# Exploring a minibinder for a Rickettsia nuclease

The starting design is a helical minibinder of 77 residues. Its second and third helices, and the loop between them, sit against the putative pre-16S rRNA nuclease of Rickettsia typhi.

Target sequence: MIIKNLQEFYRLLIPNEPLIAIDYGSKKIGVALSDQALAIAMPLNTITELNQRVIITSLLNIIEKYQVCGIVIGLPIDMSGGVTKQTNIVMKFADKLKQSVSLPIYLQDERLTTKSANNFLKSFGIKRKDRNNNDDAVAASMILEIVLNAIKRFNL

Starting binder: MTKKEKEYAKLEEEYGEYFPEFEKVVNKEAKKEGVSPKDKLMRNKVIRKAARKFGKKHGLPWAIFSNKYVDYKALQQ

Here is the predicted structure of the unmutated complex.
Amino acid sequence: MIIKNLQEFYRLLIPNEPLIAIDYGSKKIGVALSDQALAIAMPLNTITELNQRVIITSLLNIIEKYQVCGIVIGLPIDMSGGVTKQTNIVMKFADKLKQSVSLPIYLQDERLTTKSANNFLKSFGIKRKDRNNNDDAVAASMILEIVLNAIKRFNL
Amino acid sequence: MTKKEKEYAKLEEEYGEYFPEFEKVVNKEAKKEGVSPKDKLMRNKVIRKAARKFGKKHGLPWAIFSNKYVDYKALQQ
């Protein structure tokens, strides 16, 4: 299920169970996991597989292991709000994942988070080409943190 | 057989012994929580919750099992 509204996404979550976030890249896929209280986002791993079915199997194993109750996927939209080639790739991946899992899936607009993530990595002297495998998992954790912070506001 | 008939037969072979008992659990929980049969999203939530305990009881992977049950119900329509 792809859920466009964050409040509806939150309503579909099972209490005391974590979220994952996915930064679906062209070469690497970053994965992050929340705690069960939805307070903290942590990098989990990076998937370097190119075969989509193998990628989805790996994600299903993570979902089983950690009792994940919801999925966040970063959606790379152009700063002007336009759909790019990468936007379409992510949407096709989300459609494939939706067919293999019954969890709610939320697509997080990356326009502000992508800029913030890149600036953060540059401040530590890490160039995009020189980043290690864990950098994509860190990007996923930043996407997840935005969602967790937004969810916290529903309780205010 | 058609693609749908092959998929349904595979689901019946692999999980068919569990689905009648699981459906009773889902229906009981949905009624207890006041979840309408028409509210597919909230019924999906009930299914996912029920699959945690049911999967543990029967040694089934809860995420895969809950998704296969949802597919099974969709193919009956």

Binder helix 2 lies along the target's N-terminal region, including M1, R11 through I14, and E17. The start of helix 3 meets target I63, E64 and Q67, while its later residues reach target S100 through S102.

All structures and binding changes described here come from computation, not from experimental observation. Each variant makes one or more swaps in the template, the best binder so far.

## 1. M42Q

Problem: Binder M42, in helix 2, rests against target R11. What happens with a polar glutamine here?

Solution: Computed binding is about the same, and the template stays. Q42 only grazes target R11 and L12, and binder W62 loses a hydrogen bond to the target E64 backbone. The methionine's packing appears to contribute little.

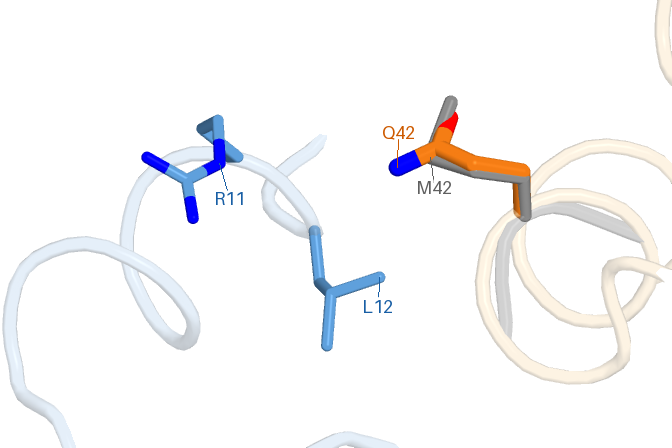
M42Q beside target R11 and L12, with the old side chain gray, the new one orange and target residues blue. These views use one predicted model apiece and draw its polar contacts as dashes; the text goes by what most predictions agree on, which may be fewer bonds.

## 2. L41K+I47V+P61A+V70I

Problem: Binder L41 packs against target M1 and L12, and loop residue P61 against target E64. I47 has no lasting contact, and V70 brushes target S102. How does this combination fare?

Solution: It ranks lower and is dropped. K41 keeps the leucine's partners, adding target I3 and a salt bridge to E8. However, A61 scarcely reaches target E64, binder N44 leaves target M1 and S102, and K49 leaves target I14. These losses may outweigh the gains, but no single swap can be blamed.

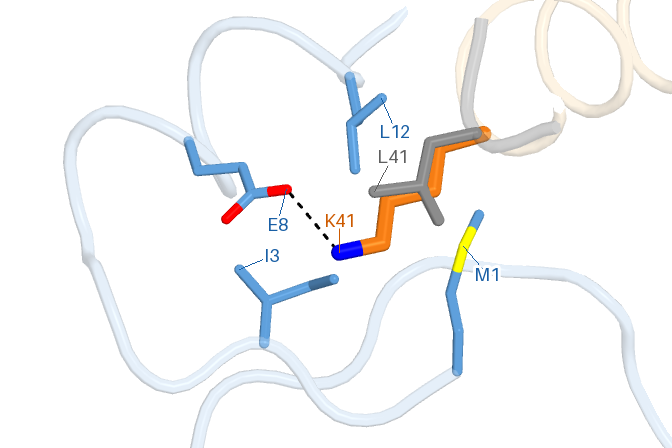
L41K with target M1, I3, E8 and L12.

## 3. N44L+R48V+W62V+N67L

Problem: Binder N44, R48 and N67 hydrogen-bond to the target backbone around L12, S100 and S102. W62 nestles among target I63, E64, Q67 and L103. Can aliphatic side chains stand in?

Solution: Computed binding goes down sharply, so the template stays. No reliable bound arrangement emerges. Leucine and valine side chains cannot make those hydrogen bonds, and valine probably leaves much of the tryptophan's space empty.

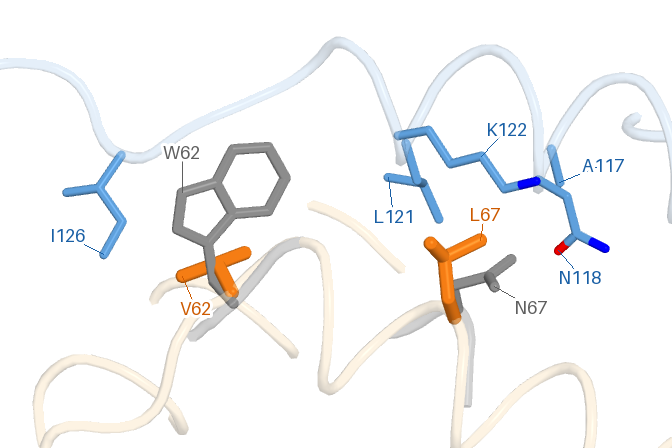
N67L and W62V, with the template overlaid on the variant, beside target A117, N118, L121, K122 and I126.

## 4. L41Y+K45V+R48V+R52H

Problem: Along helix 2, L41 touches target M1 and L12, K45 and R48 hydrogen-bond to the target backbone from R11 to L13, and R52 pairs with target E17. What follows from replacing them together?

Solution: The variant is a far poorer predicted binder and is discarded. Its placement on the target is uncertain. A likely cause is the loss of long, positive side chains able to reach backbone carbonyls and an acidic group, though the tyrosine may also contribute.

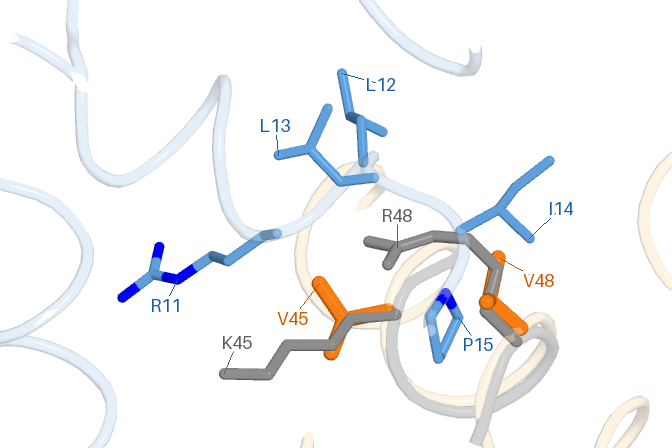
R48V and K45V, with the template overlaid on the variant, beside target R11 through P15.

## 5. Y8W+N67S+D71K

Problem: Binder N67, in helix 3, hydrogen-bonds to the backbone of target S100 and S102 and touches V101. Y8 and D71 have no regular target partner. Does the ranking move?

Solution: It stays roughly level, and the swaps are not kept. S67 holds on to target S100 and V101 but loses S102, while binder R52 and W62 gain hydrogen bonds around target Q67. A smaller polar residue seems tolerable at 67, unless those gains mask a cost.

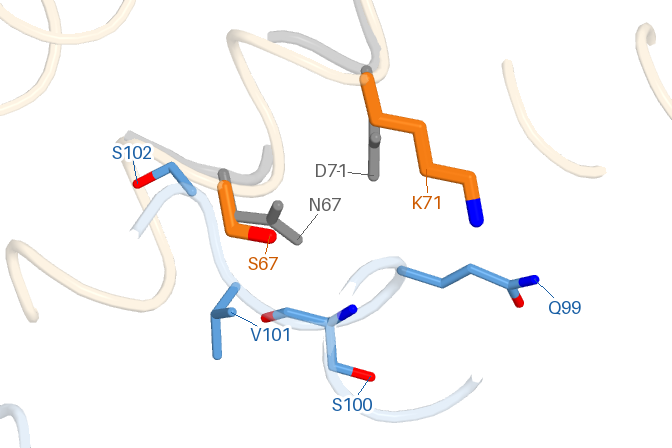
N67S and D71K with target Q99 through S102.

## 6. A50V+P61N+N67S+L75A

Problem: Binder P61 lies against target E64, and N67 against target S100 through S102. Neither A50 nor L75 consistently meets the target. How does N67S do in this company?

Solution: The set is predicted to impair binding greatly and is left behind. N61 hydrogen-bonds to target E64, but neighbouring W62 loses its backbone-mediated bonds with that residue. Helix 1 newly touches target R53, T57 and L60, suggesting that the binder has shifted. S67 behaves as in variant 5, so the other swaps are likelier causes.

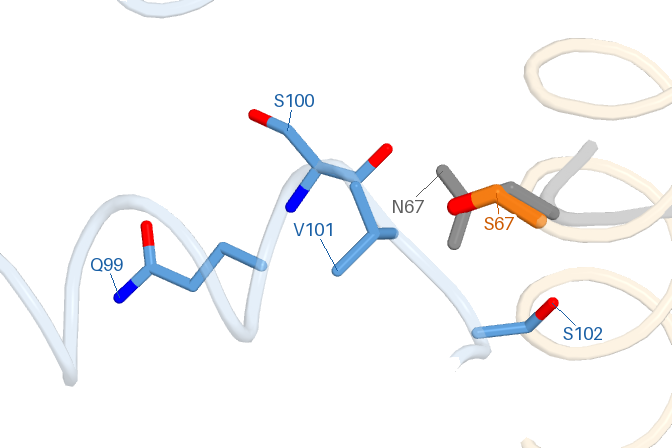
N67S with target Q99, S100, V101 and S102.

## 7. D39Y+M42W+P61R+W62Y

Problem: Binder D39 skims target R11, and M42 leans on it. P61 and W62 meet target E64, with W62 also covering target I63, Q67 and L103. What do new aromatics and an arginine bring?

Solution: The variant ranks far lower, leaving the template in place. There is no trustworthy complex to inspect. Added bulk may crowd the interface, and tyrosine may not reproduce the broad contact of the tryptophan ring.

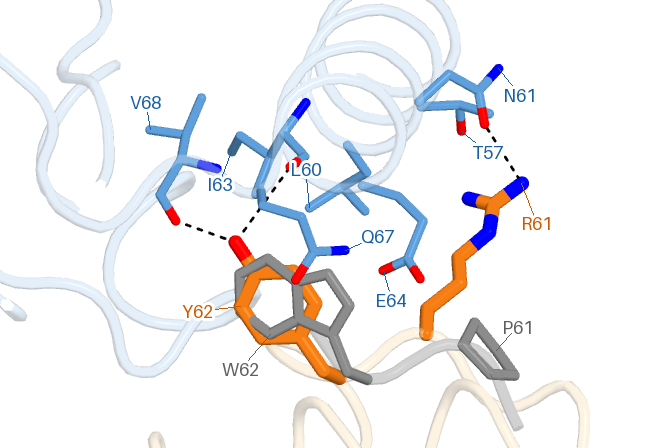
W62Y and P61R with target residues including L60, I63, E64 and Q67.

## 8. L41M+K45W+S66T+V70N

Problem: Binder L41 touches target M1 and L12, and K45 bonds to the backbone of target R11 and L13. S66 hydrogen-bonds to target S102, which V70 just reaches. What is the net effect of these swaps?

Solution: They are expected to hurt binding badly and are not adopted. W45 keeps the bond to target L13 but loses R11, and M41 trades target M1 for E8. N70 bonds to target S102, while T66 and N44 no longer do. A rigid ring may suit this stretch of backbone less well than a flexible lysine, although K45W is not tested alone.

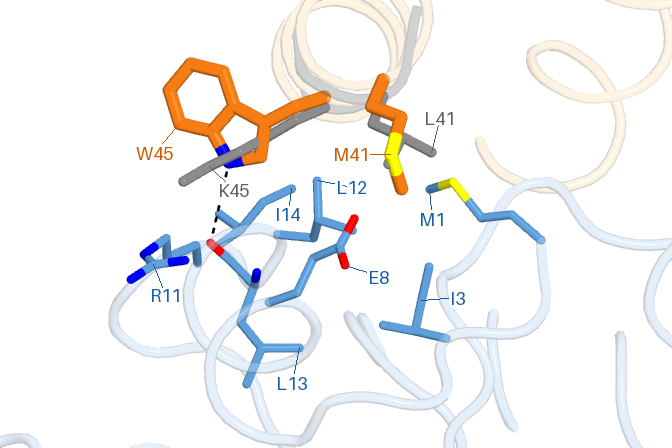
K45W and L41M with target M1, I3, E8 and R11 through I14.

## 9. P61F

Problem: Binder P61 sits just before helix 3, against target E64. What does phenylalanine alone do here?

Solution: Computed binding goes down steeply, and the template keeps its proline. The variant cannot be placed with confidence, but here a single swap is responsible. The large ring plausibly obstructs the close approach of helix 3 to target E64.

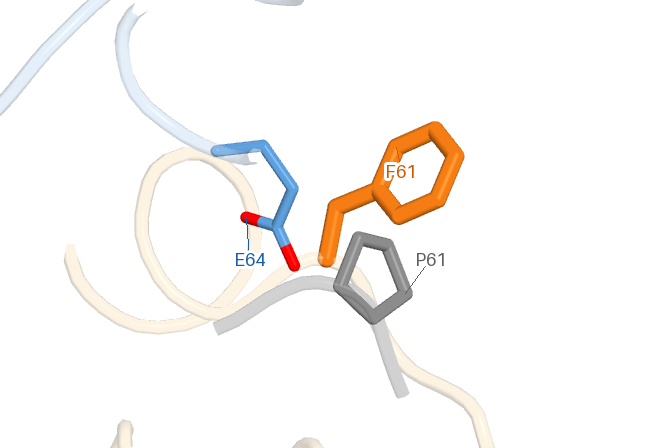
P61F beside target E64.

## 10. L41K+N44D+K53E+P61R

Problem: Binder L41 contacts target M1 and L12, N44 contacts target M1 and the S102 backbone, and P61 contacts target E64. K53 has no stable partner on the target. How does rearranging charge play out?

Solution: This is a much poorer predicted binder, and it is set aside. No dependable binding mode appears. Arginine puts bulk at 61, as phenylalanine does, and an aspartate side chain cannot donate a hydrogen bond as asparagine can. Either might contribute.

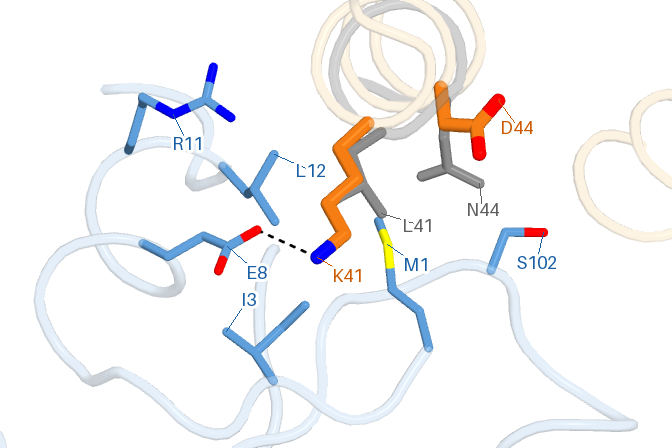
L41K and N44D with target M1, I3, E8, R11, L12 and S102.

## 11. A9L+E13K+A63V+D71K

Problem: Binder A63 touches target E64 and bonds to it through its own backbone. A9 and E13 in helix 1, and D71 in helix 3, make no sustained target contact. Where does this variant rank?

Solution: It ranks higher and becomes the template. V63 keeps the bond to target E64 and adds packing against target I63. K71 hydrogen-bonds to the target Q99 backbone, and D39 forms a salt bridge with target R11, although N44 lets go of target M1 and S102. Valine may fill a small hydrophobic space, but its share of the gain cannot be separated from the other swaps.

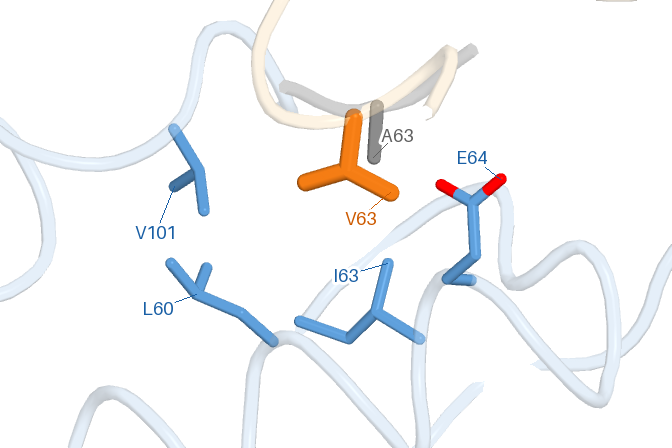
A63V with target L60, I63, E64 and V101.

## 12. K49H+R52A+V63W

Problem: In the new template, K49 touches target I14, R52 engages target E17 and Q67, and V63 sits against target I63 and E64. What happens when 63 grows and the basic residues are replaced?

Solution: The swaps are predicted to impair binding severely, so variant 11 remains the template. The complex is too uncertain to assign contacts. Alanine cannot form the salt bridge to target E17, and tryptophan may be too large for the valine's space.

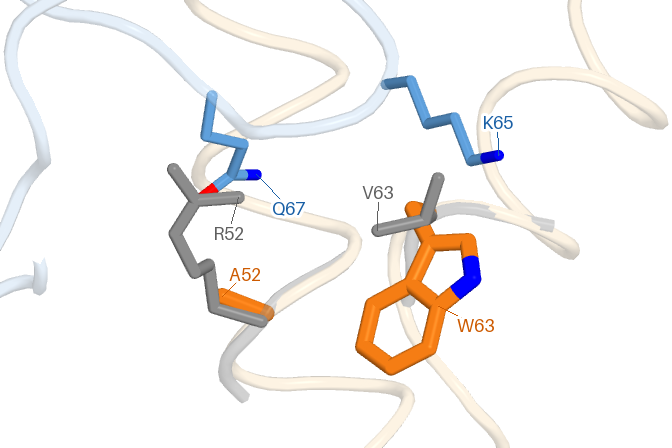
V63W and R52A, with the template overlaid on the variant, beside target K65 and Q67.

## 13. L41K

Problem: Binder L41 still rests on target M1 and L12. Lysine appears here among other swaps in variants 2 and 10. What does it do by itself?

Solution: It is predicted to improve binding slightly and joins the template. K41 packs against target M1, I3 and L12 and forms a salt bridge with E8. Its hydrocarbon stem apparently does the leucine's job while its charged tip adds an attraction. The earlier setbacks therefore probably stem from the accompanying swaps, though the template also differs.

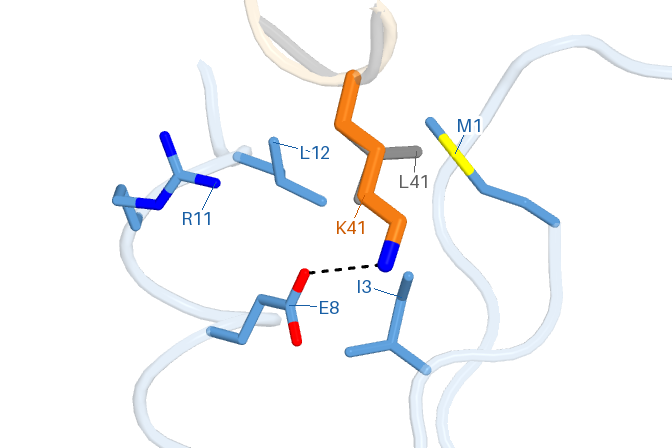
L41K with target M1, I3, E8, R11 and L12.

## 14. E12L+K53D+P61S

Problem: Binder P61 now only brushes target E64. Binder E12 and K53 have no persistent target contact. How does a set with serine at 61 fare?

Solution: Computed binding goes up slightly, and all three swaps are kept. S61 hydrogen-bonds to target E64, while binder L12 and D53 stay out of the interface. Serine may be small enough to add this bond without disturbing W62. Asparagine also bonds to target E64 in variant 6, so the bond alone is no guarantee, and the other swaps may matter too.

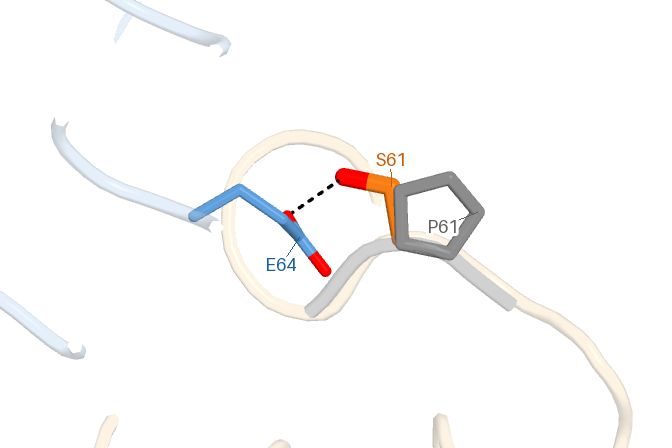
P61S beside target E64.

## The final design and what the target wants

Variant 14 is the best overall, carrying A9L+E12L+E13K+L41K+K53D+P61S+A63V+D71K. It ranks far higher than the starting design, and its interface is predicted with confidence.

Final binder: MTKKEKEYLKLLKEYGEYFPEFEKVVNKEAKKEGVSPKDKKMRNKVIRKAARDFGKKHGLSWVIFSNKYVKYKALQQ

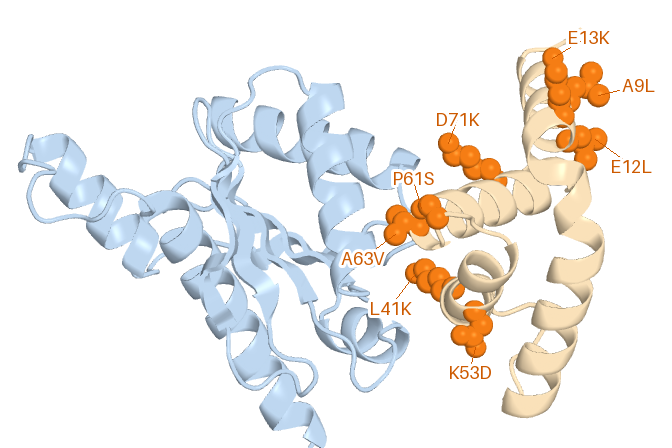
The final complex, with the target pale blue, the binder pale orange and side chains that differ from the start as orange spheres.

Along binder helix 2, the predictions favor long, positive side chains. K41 combines packing with a salt bridge to target E8, K45 and R48 bond to the target backbone around L12, K49 covers target I14, and R52 pairs with target E17. Nearby, acidic D39 complements target R11, and position 42 accepts methionine or glutamine.

Around helix 3, they favor a close fit to target I63 and E64: serine or proline at binder position 61, tryptophan at 62 and a compact hydrophobic residue such as valine at 63. Polar side chains at 66, 67 and 71 supply hydrogen bonds to target Q99, S100 and S102.

The clearest thing to avoid is bulk at binder position 61. Replacing the basic residues at 45, 48 and 52, exchanging W62 or putting tryptophan at 63 also accompanies large predicted losses, although each is tested only alongside other swaps.